# Lab notebook: a minibinder against ornithine aminotransferase

The target was ornithine aminotransferase from Clonostachys, possibly a single domain of it.

Target sequence: MGKKEVMDVIGRGEVLSTYGASPPACAAALAALDVLEEEKISERAERLSALLTKTIKTLNPPHLIEHRGGGMYHTLVIDESKPGVTARRAAVLATLRGVLVGNGFNRLRFSPPITITEEDLVKAVGIIVQALKDVETIGDFPGGEFIN

Starting binder sequence: DSSIKFRVELVIPGGGFGEDSYFVLKELERDKENKRVSADLVLNDKNGNEYDVDVSVDMDDVDNLDFTVDDASVKDKIAADVKAIIEFIVKALQ

Predicted complex (target, then binder):
């Protein structure tokens, strides 16, 4: 299953494209088609967001203070009180394992592409959760600091 | 199979290359069936020279990793740094 798709397209700041149907001669029919396409994309985003939320709840990750967000933008707020547990270290581990996850302060940010399969979404969340488990024991990073 | 491409700046003080050198991880591939990892790194020295470093390793025998660099005089100077980076990556993939 396509880890490359997850890695190549998952990132911070994904831009929502709008449809550029602009010829005025057919505007009413093209506008109706544009609305139907937007509704299918919105329904997919809601379904994937619900799956992501369900997967987080099922896996019950350690160090999670709060899960925020919806649609295709999710934030995990991390309790960094234990030695070695930081959002940055977890994001680096997840990234090395094939899931591009942003970080800032004590937060992980995950914005999967709308085209991600449900199977890959569940796998990606599992990798993030496992990274949260592993930061306690992974030890020192070579050179001390990785920059994404 | 799978291919991971991401940009990582890992600053490692090099014994032969000085404090200002660093590696950038350009691509990481894992072959789960054969338990192999391949990594494409770029070494950046203090003068802005770049050296392509290609690594392949058996995840069960990391001490015998194999790597190539396009400048043979560089290879011995970076071997310990490359080994440390790959050992960590293999550990992270466990």
């Amino acid at each position: 299953m396509g880890k490359k798709e997850v890695m190549d397209v998952i990132g911070r700041g994904e831009v929502l494209s709008t449809y550029g149907a602009s010829p005025p001669a057919c505007a009413a029919a093209l506008a109706a088609l544009d609305v139907l396409e937007e509704e299918k994309i919105s329904e997919r985003a809601e379904r994937l967001s619900a799956l992501l939320t369900k997967t987080i709840k099922t896996l019950n990750p350690p160090h999670l203070i709060e899960h925020r967000g919806g649609g295709m933008y999710h934030t995990l707020v991390i309790d960094e009180s234990k030695p070695g547990v930081t959002a940055r270290r977890a994001a680096v581990l997840a990234t090395l394992r094939g899931v591009l996850v942003g970080n800032g302060f004590n937060r992980l940010r995950f914005s999967p592409p709308i085209t991600i399969t449900e199977e890959d979404l569940v796998k990606a969340v599992g990798i993030i959760v496992q990274a949260l488990k592993d930061v306690e024991t992974i030890g020192d990073f070579p050179g001390g600091e990785f920059i994404n | 199979d799978s291919s991971i491409k991401f940009r990582v700046e890992l600053v490692i003080p090099g014994g032969g290359f000085g404090e200002d050198s660093y590696f950038v991880l350009k691509e990481l591939e894992r072959d789960k069936e054969n338990k192999r990892v391949s990594a494409d790194l770029v070494l950046n020295d203090k003068n802005g020279n770049e050296y392509d470093v290609d690594v392949s390793v058996d995840m069960d025998d990391v001490d015998n990793l194999d790597f190539t660099v396009d400048d043979a005089s560089v290879k011995d100077k970076i071997a310990a740094d490359v080994k440390a980076i790959i050992e960590f990556i293999v550990k992270a993939l466990q």

Every structure and every binding outcome below was computed, not measured at the bench.

## Strand 1 and the end of helix 1

The first mutant carried K91H + L28F. In the starting design, the binder's Lys91, on helix 1, used its side chain to hydrogen-bond the backbone of the target's Ile138 and also lay against that residue. Leu28, on strand 3, only grazed the target's Leu96. With K91H + L28F, the binder may well bind the target far less avidly; this is a prediction, and the starting design was kept. The model gave no trustworthy placement for either new side chain, so the contacts could not explain the drop or divide the blame.

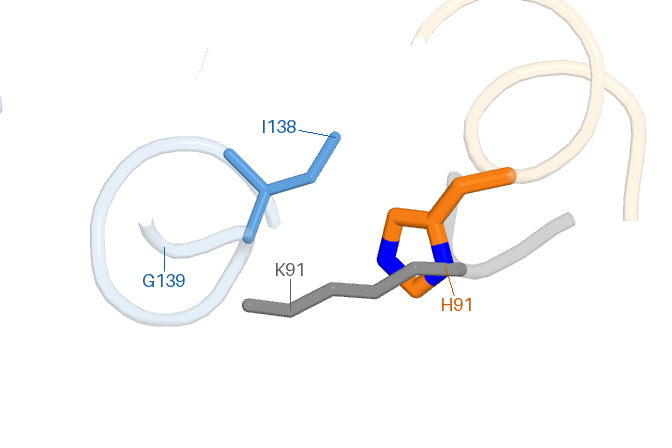
K91H, with the old side chain in gray, the new one in orange and the target's Ile138 and Gly139 in blue. Dashes in these pictures mark polar contacts in a single prediction; the description keeps to bonds found in a majority of the models.

The next mutant had one mutation, I4Y, on strand 1. Ile4 had no steady contact with the target. If you make I4Y in this binder, binding to the target is predicted to go up, so the mutation was carried forward. Tyr4 hydrogen-bonded the backbone of the target's Leu96 through its side chain and rested against Arg97 and Gly98, while the binder's Phe6 let go of Leu96. The likely gain was a side chain that is both aromatic and polar where there had been no firm contact.

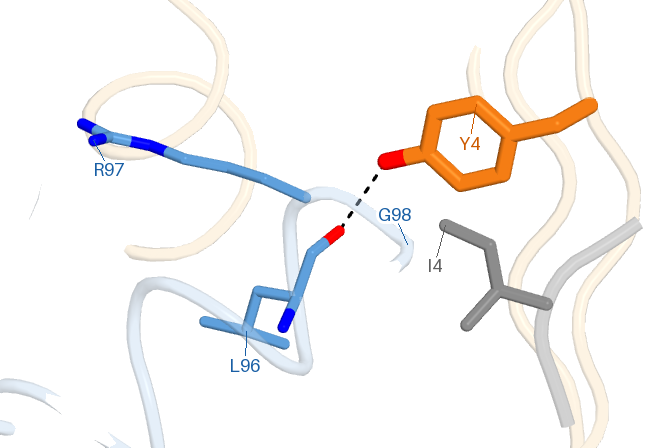
I4Y beside the target's Leu96, Arg97 and Gly98, with the old binder laid onto the new pose.

F6Y + V11M followed. In the best design so far, Phe6 on strand 1 touched the target's Thr95, Gly98 and Leu100, and Val11 on strand 2 shared a backbone-to-backbone hydrogen bond with Ile147. If I had to sum up F6Y + V11M in a word, it'd be better, as far as the prediction goes, and both mutations were kept. Tyr6 now hydrogen-bonded the backbone of Leu96 with its side chain and lay against Leu96, Arg97 and Gly98. Met11 kept the backbone bond and added side-chain contact with Ile147. Tyr4 lost its bond to Leu96 and its contact with Arg97. Tyr6's added hydroxyl probably helped, but the pair was tested together, so neither mutation earned the credit alone.

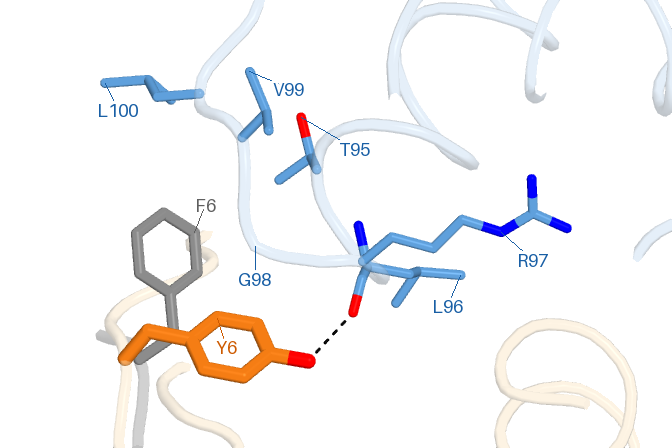
F6Y among the target's Leu96, Arg97, Gly98 and neighboring residues.

## Helix 1 against the target's loop

K91E returned to Lys91, still bonded to the backbone of the target's Ile138 and resting on it. K91E on the target: probable impairment, and a large one, so the mutation was dropped. Glu91 still touched Ile138, but its side-chain hydrogen bond moved to the backbone of Gly139 and the whole pose shifted. Reversing the charge was the likely fault, since a hydrogen bond alone did not rescue the design.

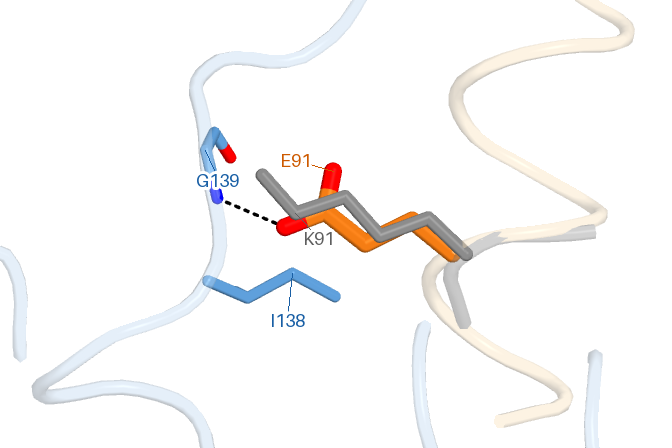
K91E beside the target's Ile138 and Gly139.

L25F + F88Y came next. Leu25, on strand 3, brushed the target's Leu96. Phe88, on helix 1, was buried among Leu96, Ile138, Phe141, Pro142 and Phe146. Were the binder to take on L25F + F88Y, the predicted result would be a large loss of binding; the best design so far stood. Neither new residue could be placed reliably. Tyrosine's polar hydroxyl may have suited that greasy cluster poorly, though Phe25 could equally have been responsible.

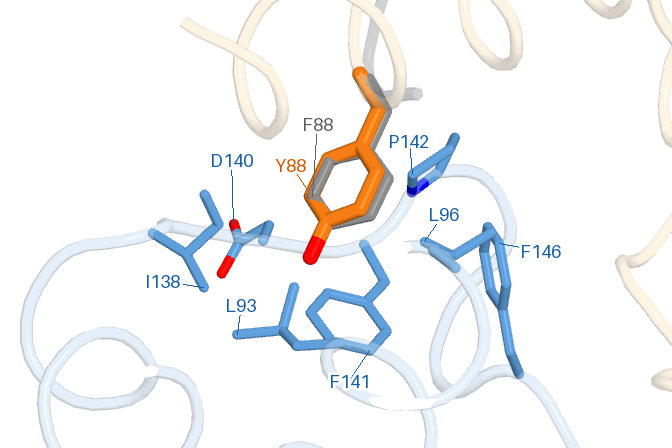
F88Y near the target's Leu96, Phe141, Pro142 and Phe146, with the variant laid onto the earlier design's pose.

I89F changed the next helix position, where Ile89 just skimmed the target's Leu96. With I89F, the binder may well bind the target less avidly, by prediction, and it was not adopted. Phe89 did press on Leu96. Tyr4 regained its side-chain bond to the Leu96 backbone, Tyr6 switched its bond to the backbone of Thr95, and Pro13 reached Gly143, while Leu10 lost Thr95. With more gained than lost, the contacts did not explain the decline.

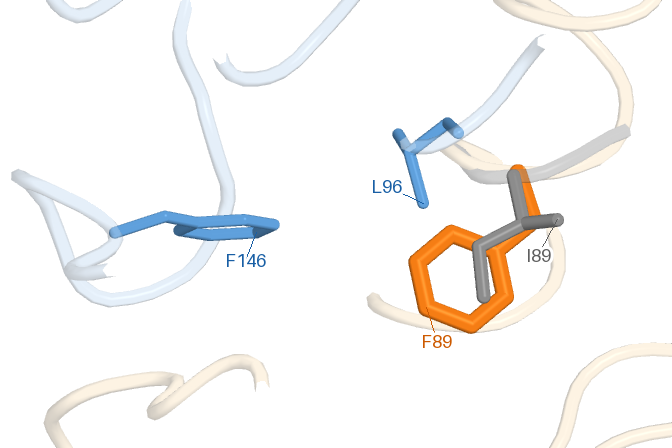
I89F beside the target's Leu96 and Phe146.

## The strands and the target's final loop

L10F + F88A paired strand 2 with helix 1. Leu10 had nestled against the target's Thr95, Leu96 and Asn148; Phe88 still filled its cluster from Leu96 to Phe146. If you make L10F + F88A in this binder, binding to the target is predicted to go down sharply, so both were rejected. Neither side chain had a dependable modelled position. Alanine removes most of phenylalanine's bulk, a plausible cause, but Phe10 was not tested separately.

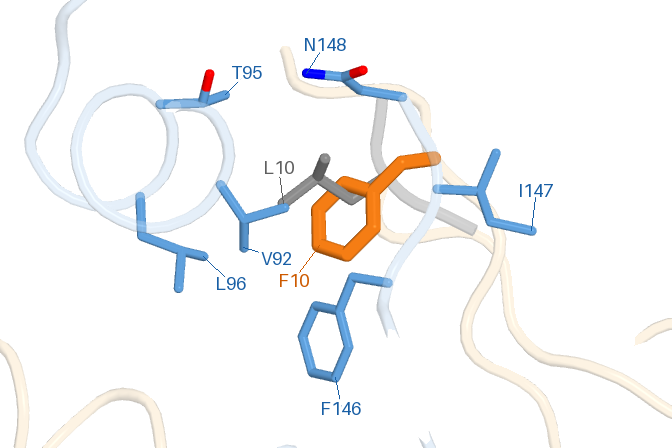
L10F near the target's Thr95, Leu96 and Asn148, with the variant laid onto the earlier design's pose.

L10M + L25A then altered the same Leu10 and the lightly used Leu25, which skimmed Leu96. If I had to sum up L10M + L25A in a word, it'd be worse, and by a wide predicted margin; neither was kept. Met10 made only glancing contact with Val92, Thr95 and Leu96, and Ala25 had no lasting contact. The pose moved, costing Met11 its contact with Ile147 and Pro13 its contact with Glu145. Lost nonpolar bulk at 25 may have contributed, but the two effects could not be separated.

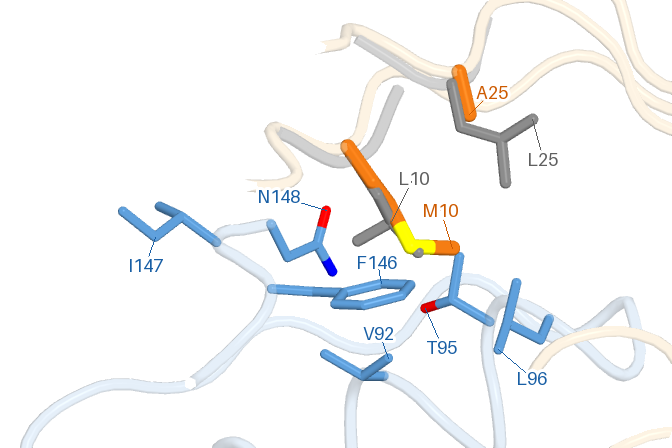
L10M and L25A around the target's Val92, Thr95 and Leu96.

E9H + K91S joined strand 2 to helix 1. Glu9 lightly touched the target's Ile147 and Asn148; Lys91 held Ile138 as before. E9H + K91S on the target: probable impairment, again large, and the best design so far was unchanged. His9 made the same light touches as Glu9. Ser91 merely grazed Ile138, without the hydrogen bond; the pose shifted and Leu10 lost Thr95. Serine is short and uncharged, so position 91 was the likelier culprit, though not a proven one.

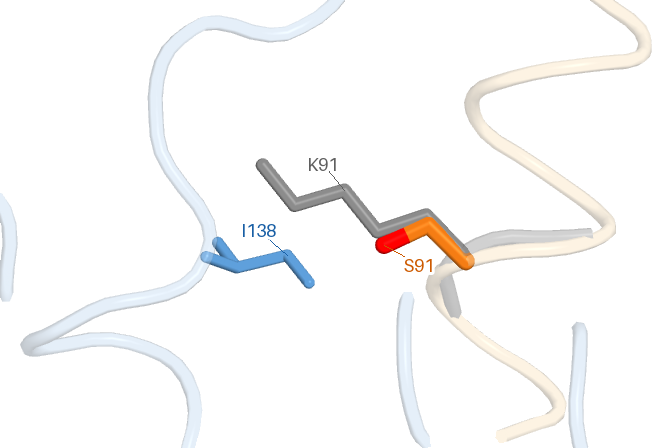
K91S beside the target's Ile138.

Y6M tested strand 1 alone. Tyr6 bonded the Leu96 backbone through its side chain and lay against Leu96, Arg97 and Gly98. Were the binder to take on Y6M, the predicted result would be a loss of binding, so Tyr6 stayed. Met6 touched Gly98 and Leu100 but had no hydrogen bond. Tyr4 picked up the Leu96 bond and contacts with Arg97 and Gly98, while Leu10 lost Leu96. Methionine's lack of a hydroxyl and an aromatic ring probably mattered.

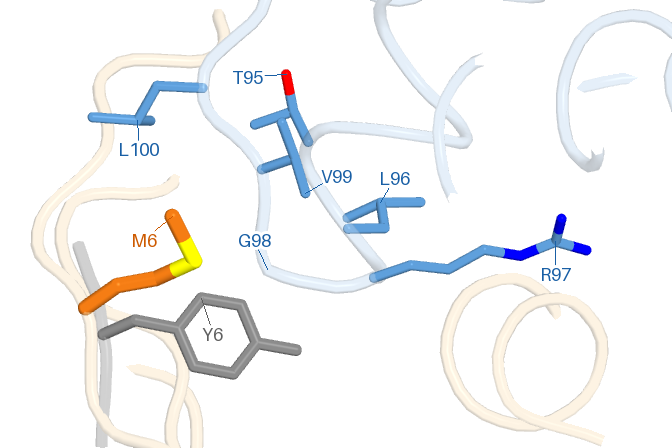
Y6M among the target's Leu96, Arg97, Gly98 and Leu100.

P13R changed a strand 2 residue, Pro13, that rested on the target's Glu145. With P13R, the binder may well bind the target far less avidly, according to the prediction, and proline was retained. Yet Arg13 formed a salt bridge and a backbone-to-backbone hydrogen bond with Glu145, and also reached Ile147. Tyr4 gained a bond to the Leu96 backbone as Tyr6 lost its packing there. The contacts left so large a drop unexplained.

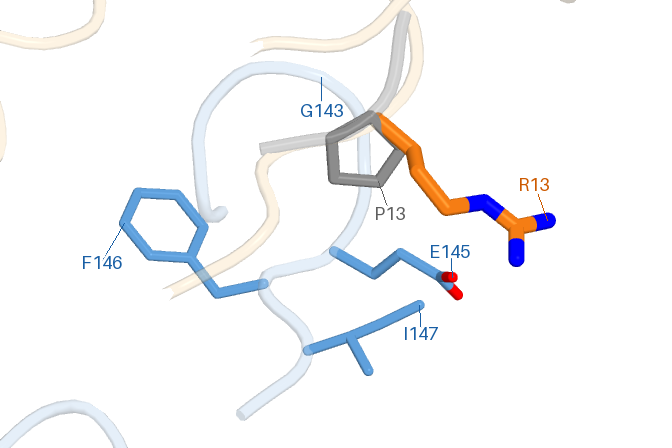
P13R beside the target's Glu145 and Ile147.

L10P + P13I altered two strand 2 positions: Leu10, against Thr95, Leu96 and Asn148, and Pro13, against Glu145. If you make L10P + P13I in this binder, binding to the target is predicted to go down by a large margin; neither was adopted. No credible position emerged for either residue. Proline cannot donate a backbone hydrogen bond and often disrupts strands, a possible cause that this paired test could not isolate.

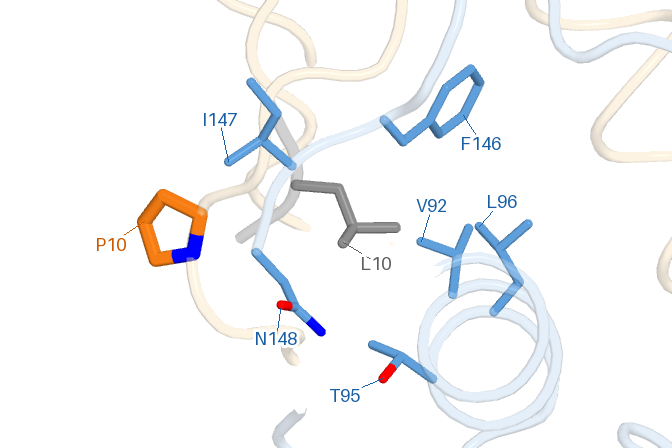
L10P near the target's Thr95, Leu96 and Asn148, with the variant laid onto the earlier design's pose.

L10K examined that leucine by itself, with the same three target contacts at stake. If I had to sum up L10K in a word, it'd be worse, in the model's view, so Leu10 remained. Lys10 hydrogen-bonded Asn148 and lay along Phe146 but gave up Thr95 and Leu96; elsewhere, Ile85 gained contact with Pro142. A charged side chain probably suited this partly nonpolar site less well than leucine.

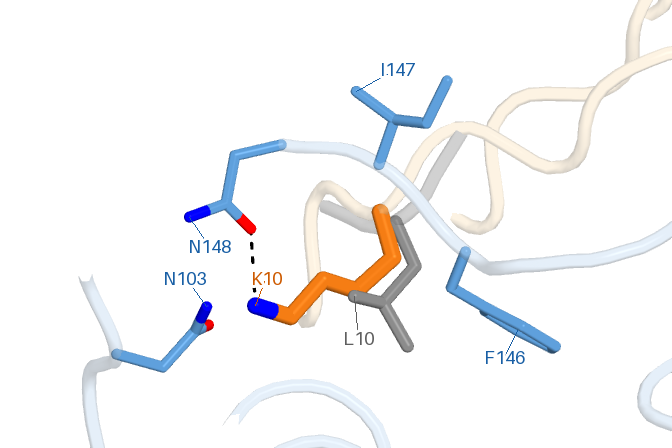
L10K near the target's Phe146 and Asn148, with the old binder laid onto the new pose.

## Along helix 1

A84E lengthened a small helix 1 residue that barely met the target's Pro142. A84E on the target: probable impairment, so alanine was kept. Glu84 rested on Pro142, Tyr4 recovered its Leu96 backbone bond and Arg97 contact, and Tyr6 lost its packing on Leu96. Placing a negative charge against nonpolar proline may have been unfavorable.

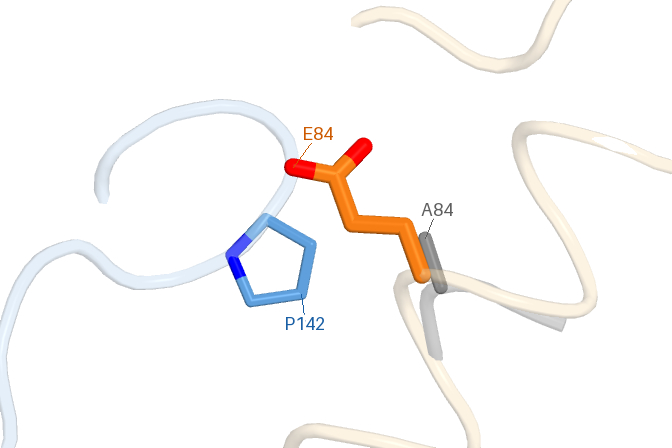
A84E beside the target's Pro142.

Y6N + L93W combined strand 1 with the helix end. Tyr6 had its bond and contacts around Leu96; the binder's Leu93 lay on the target's Arg97. Were the binder to take on Y6N + L93W, the predicted result would be a loss of binding, and both were set aside. Asn6 only skimmed Thr95 and Gly98. Trp93 stayed on Arg97 and added a side-chain bond to the Leu96 backbone. Tyr4 also bonded there and met Gly98, while Phe88 reached the target's Leu93. Losing Tyr6's aromatic ring may have outweighed these gains, but the mutations were not separated.

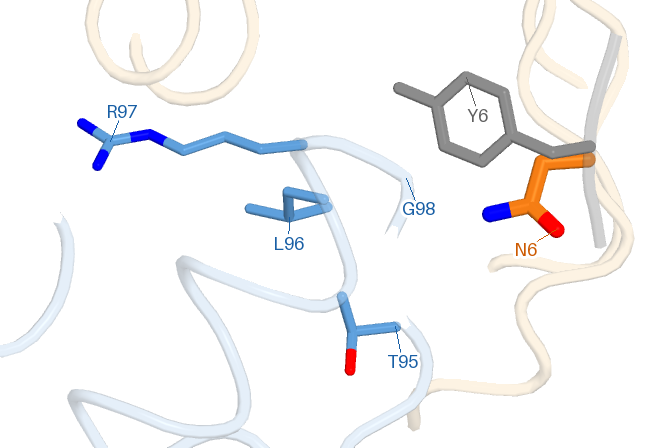
Y6N near the target's Thr95, Leu96, Arg97 and Gly98.

A92V enlarged a helix 1 residue whose backbone hydrogen-bonded the target's Arg97. With A92V, the binder may well bind the target more avidly, by prediction, and the mutation was carried forward. Val92 kept that backbone bond and added contacts with Leu93, Leu96, Arg97 and Ile138; Pro13 also reached Gly143. The extra nonpolar bulk likely helped.

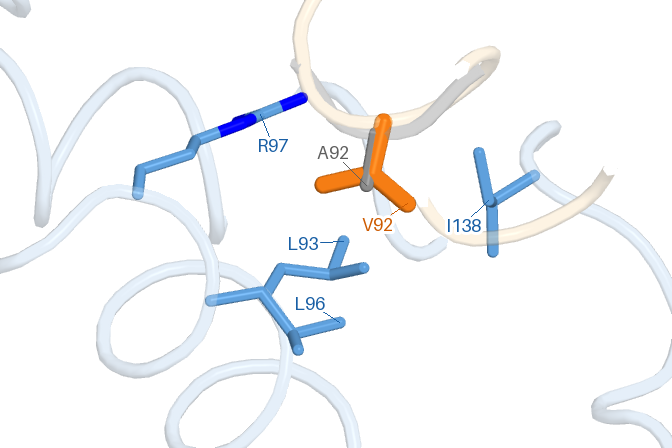
A92V among the target's Leu93, Leu96, Arg97 and Ile138, with the old binder laid onto the new pose.

I85M replaced another helix 1 residue that lightly met Pro142. If you make I85M in this binder, binding to the target is predicted to go down steeply, so isoleucine stayed. Met85 lay more firmly on Pro142, but the pose shifted. Tyr4 gained the Leu96 bond and contacts with Arg97 and Gly98; Tyr6 lost Leu96, Leu10 lost Asn148, and Met11 lost its backbone bond to Ile147. The local contact did not explain the wider disruption.

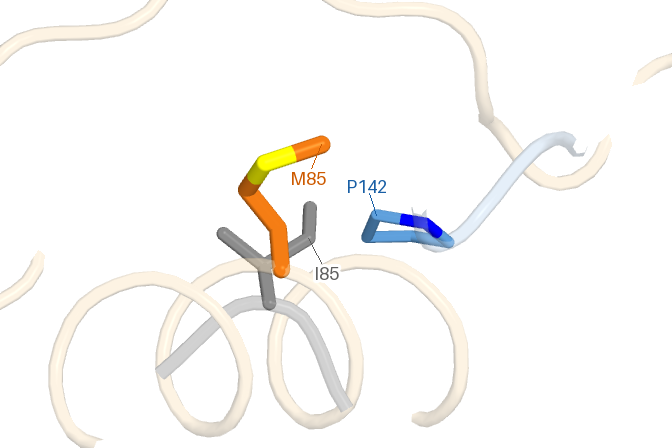
I85M beside the target's Pro142.

F88L isolated the helix residue surrounded by Leu96, Ile138, Phe141, Pro142 and Phe146. If I had to sum up F88L in a word, it'd be worse, with a large predicted loss, and Phe88 was retained. Leu88 kept only Phe141, and the pose shifted. Tyr4 bonded the Leu96 backbone and met Gly98, and Tyr6 bonded the Thr95 backbone, but Leu10 lost Thr95 and Asn148, and Met11 lost its bond to Ile147. Leucine's lack of an aromatic ring was the probable weakness.

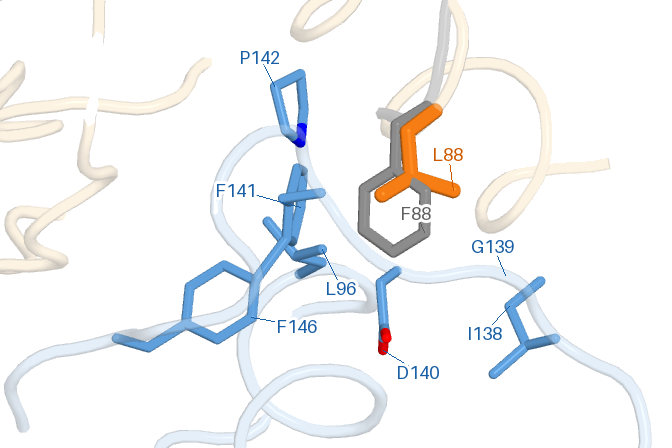
F88L among the target's Leu96, Ile138, Phe141, Pro142 and Phe146.

The overall best was therefore the starting design with I4Y + F6Y + V11M + A92V, predicted to bind far better than the start.

Final binder sequence: DSSYKYRVELMIPGGGFGEDSYFVLKELERDKENKRVSADLVLNDKNGNEYDVDVSVDMDDVDNLDFTVDDASVKDKIAADVKAIIEFIVKVLQ

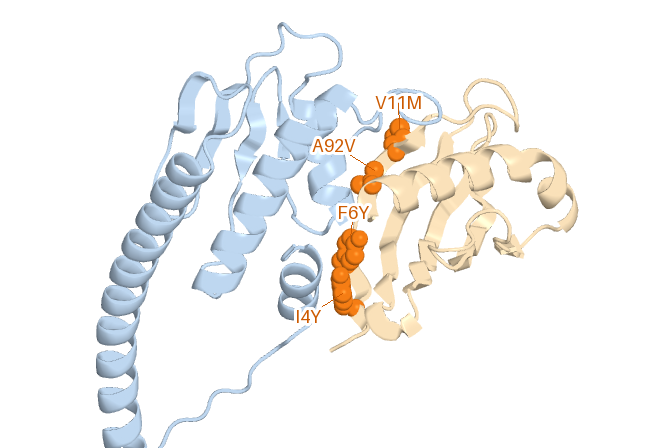
The whole final complex, with the target pale blue, the binder pale orange and the changed side chains shown as orange spheres.

## What this target wants from a binder

The predictions favor an aromatic, nonpolar side chain at binder position 88, where Phe88 fills the cluster of Leu96, Ile138, Phe141, Pro142 and Phe146. Leucine alone fared far worse there; tyrosine and alanine did too, though each came with a second mutation. Position 91 favors lysine, which bonds the Ile138 backbone. Glutamate alone was strongly disfavored, and histidine and serine failed only in paired tests.

On strand 1, tyrosine is favored at 4 and 6, near Leu96 through Gly98. Methionine at 6 was worse by itself; asparagine's part is less certain. At 92, valine's modest nonpolar bulk was favored over alanine's. Leucine at 10 beat lysine directly, while phenylalanine, methionine and proline were never tested there alone. Met11 sits well against Ile147, but its own benefit remains unproven.

The predictions also advise against arginine at 13, glutamate at 84, methionine at 85 and phenylalanine at 89. Several of these made new contacts and still scored worse, so an added contact, even a salt bridge, is not enough if the rest of the interface suffers.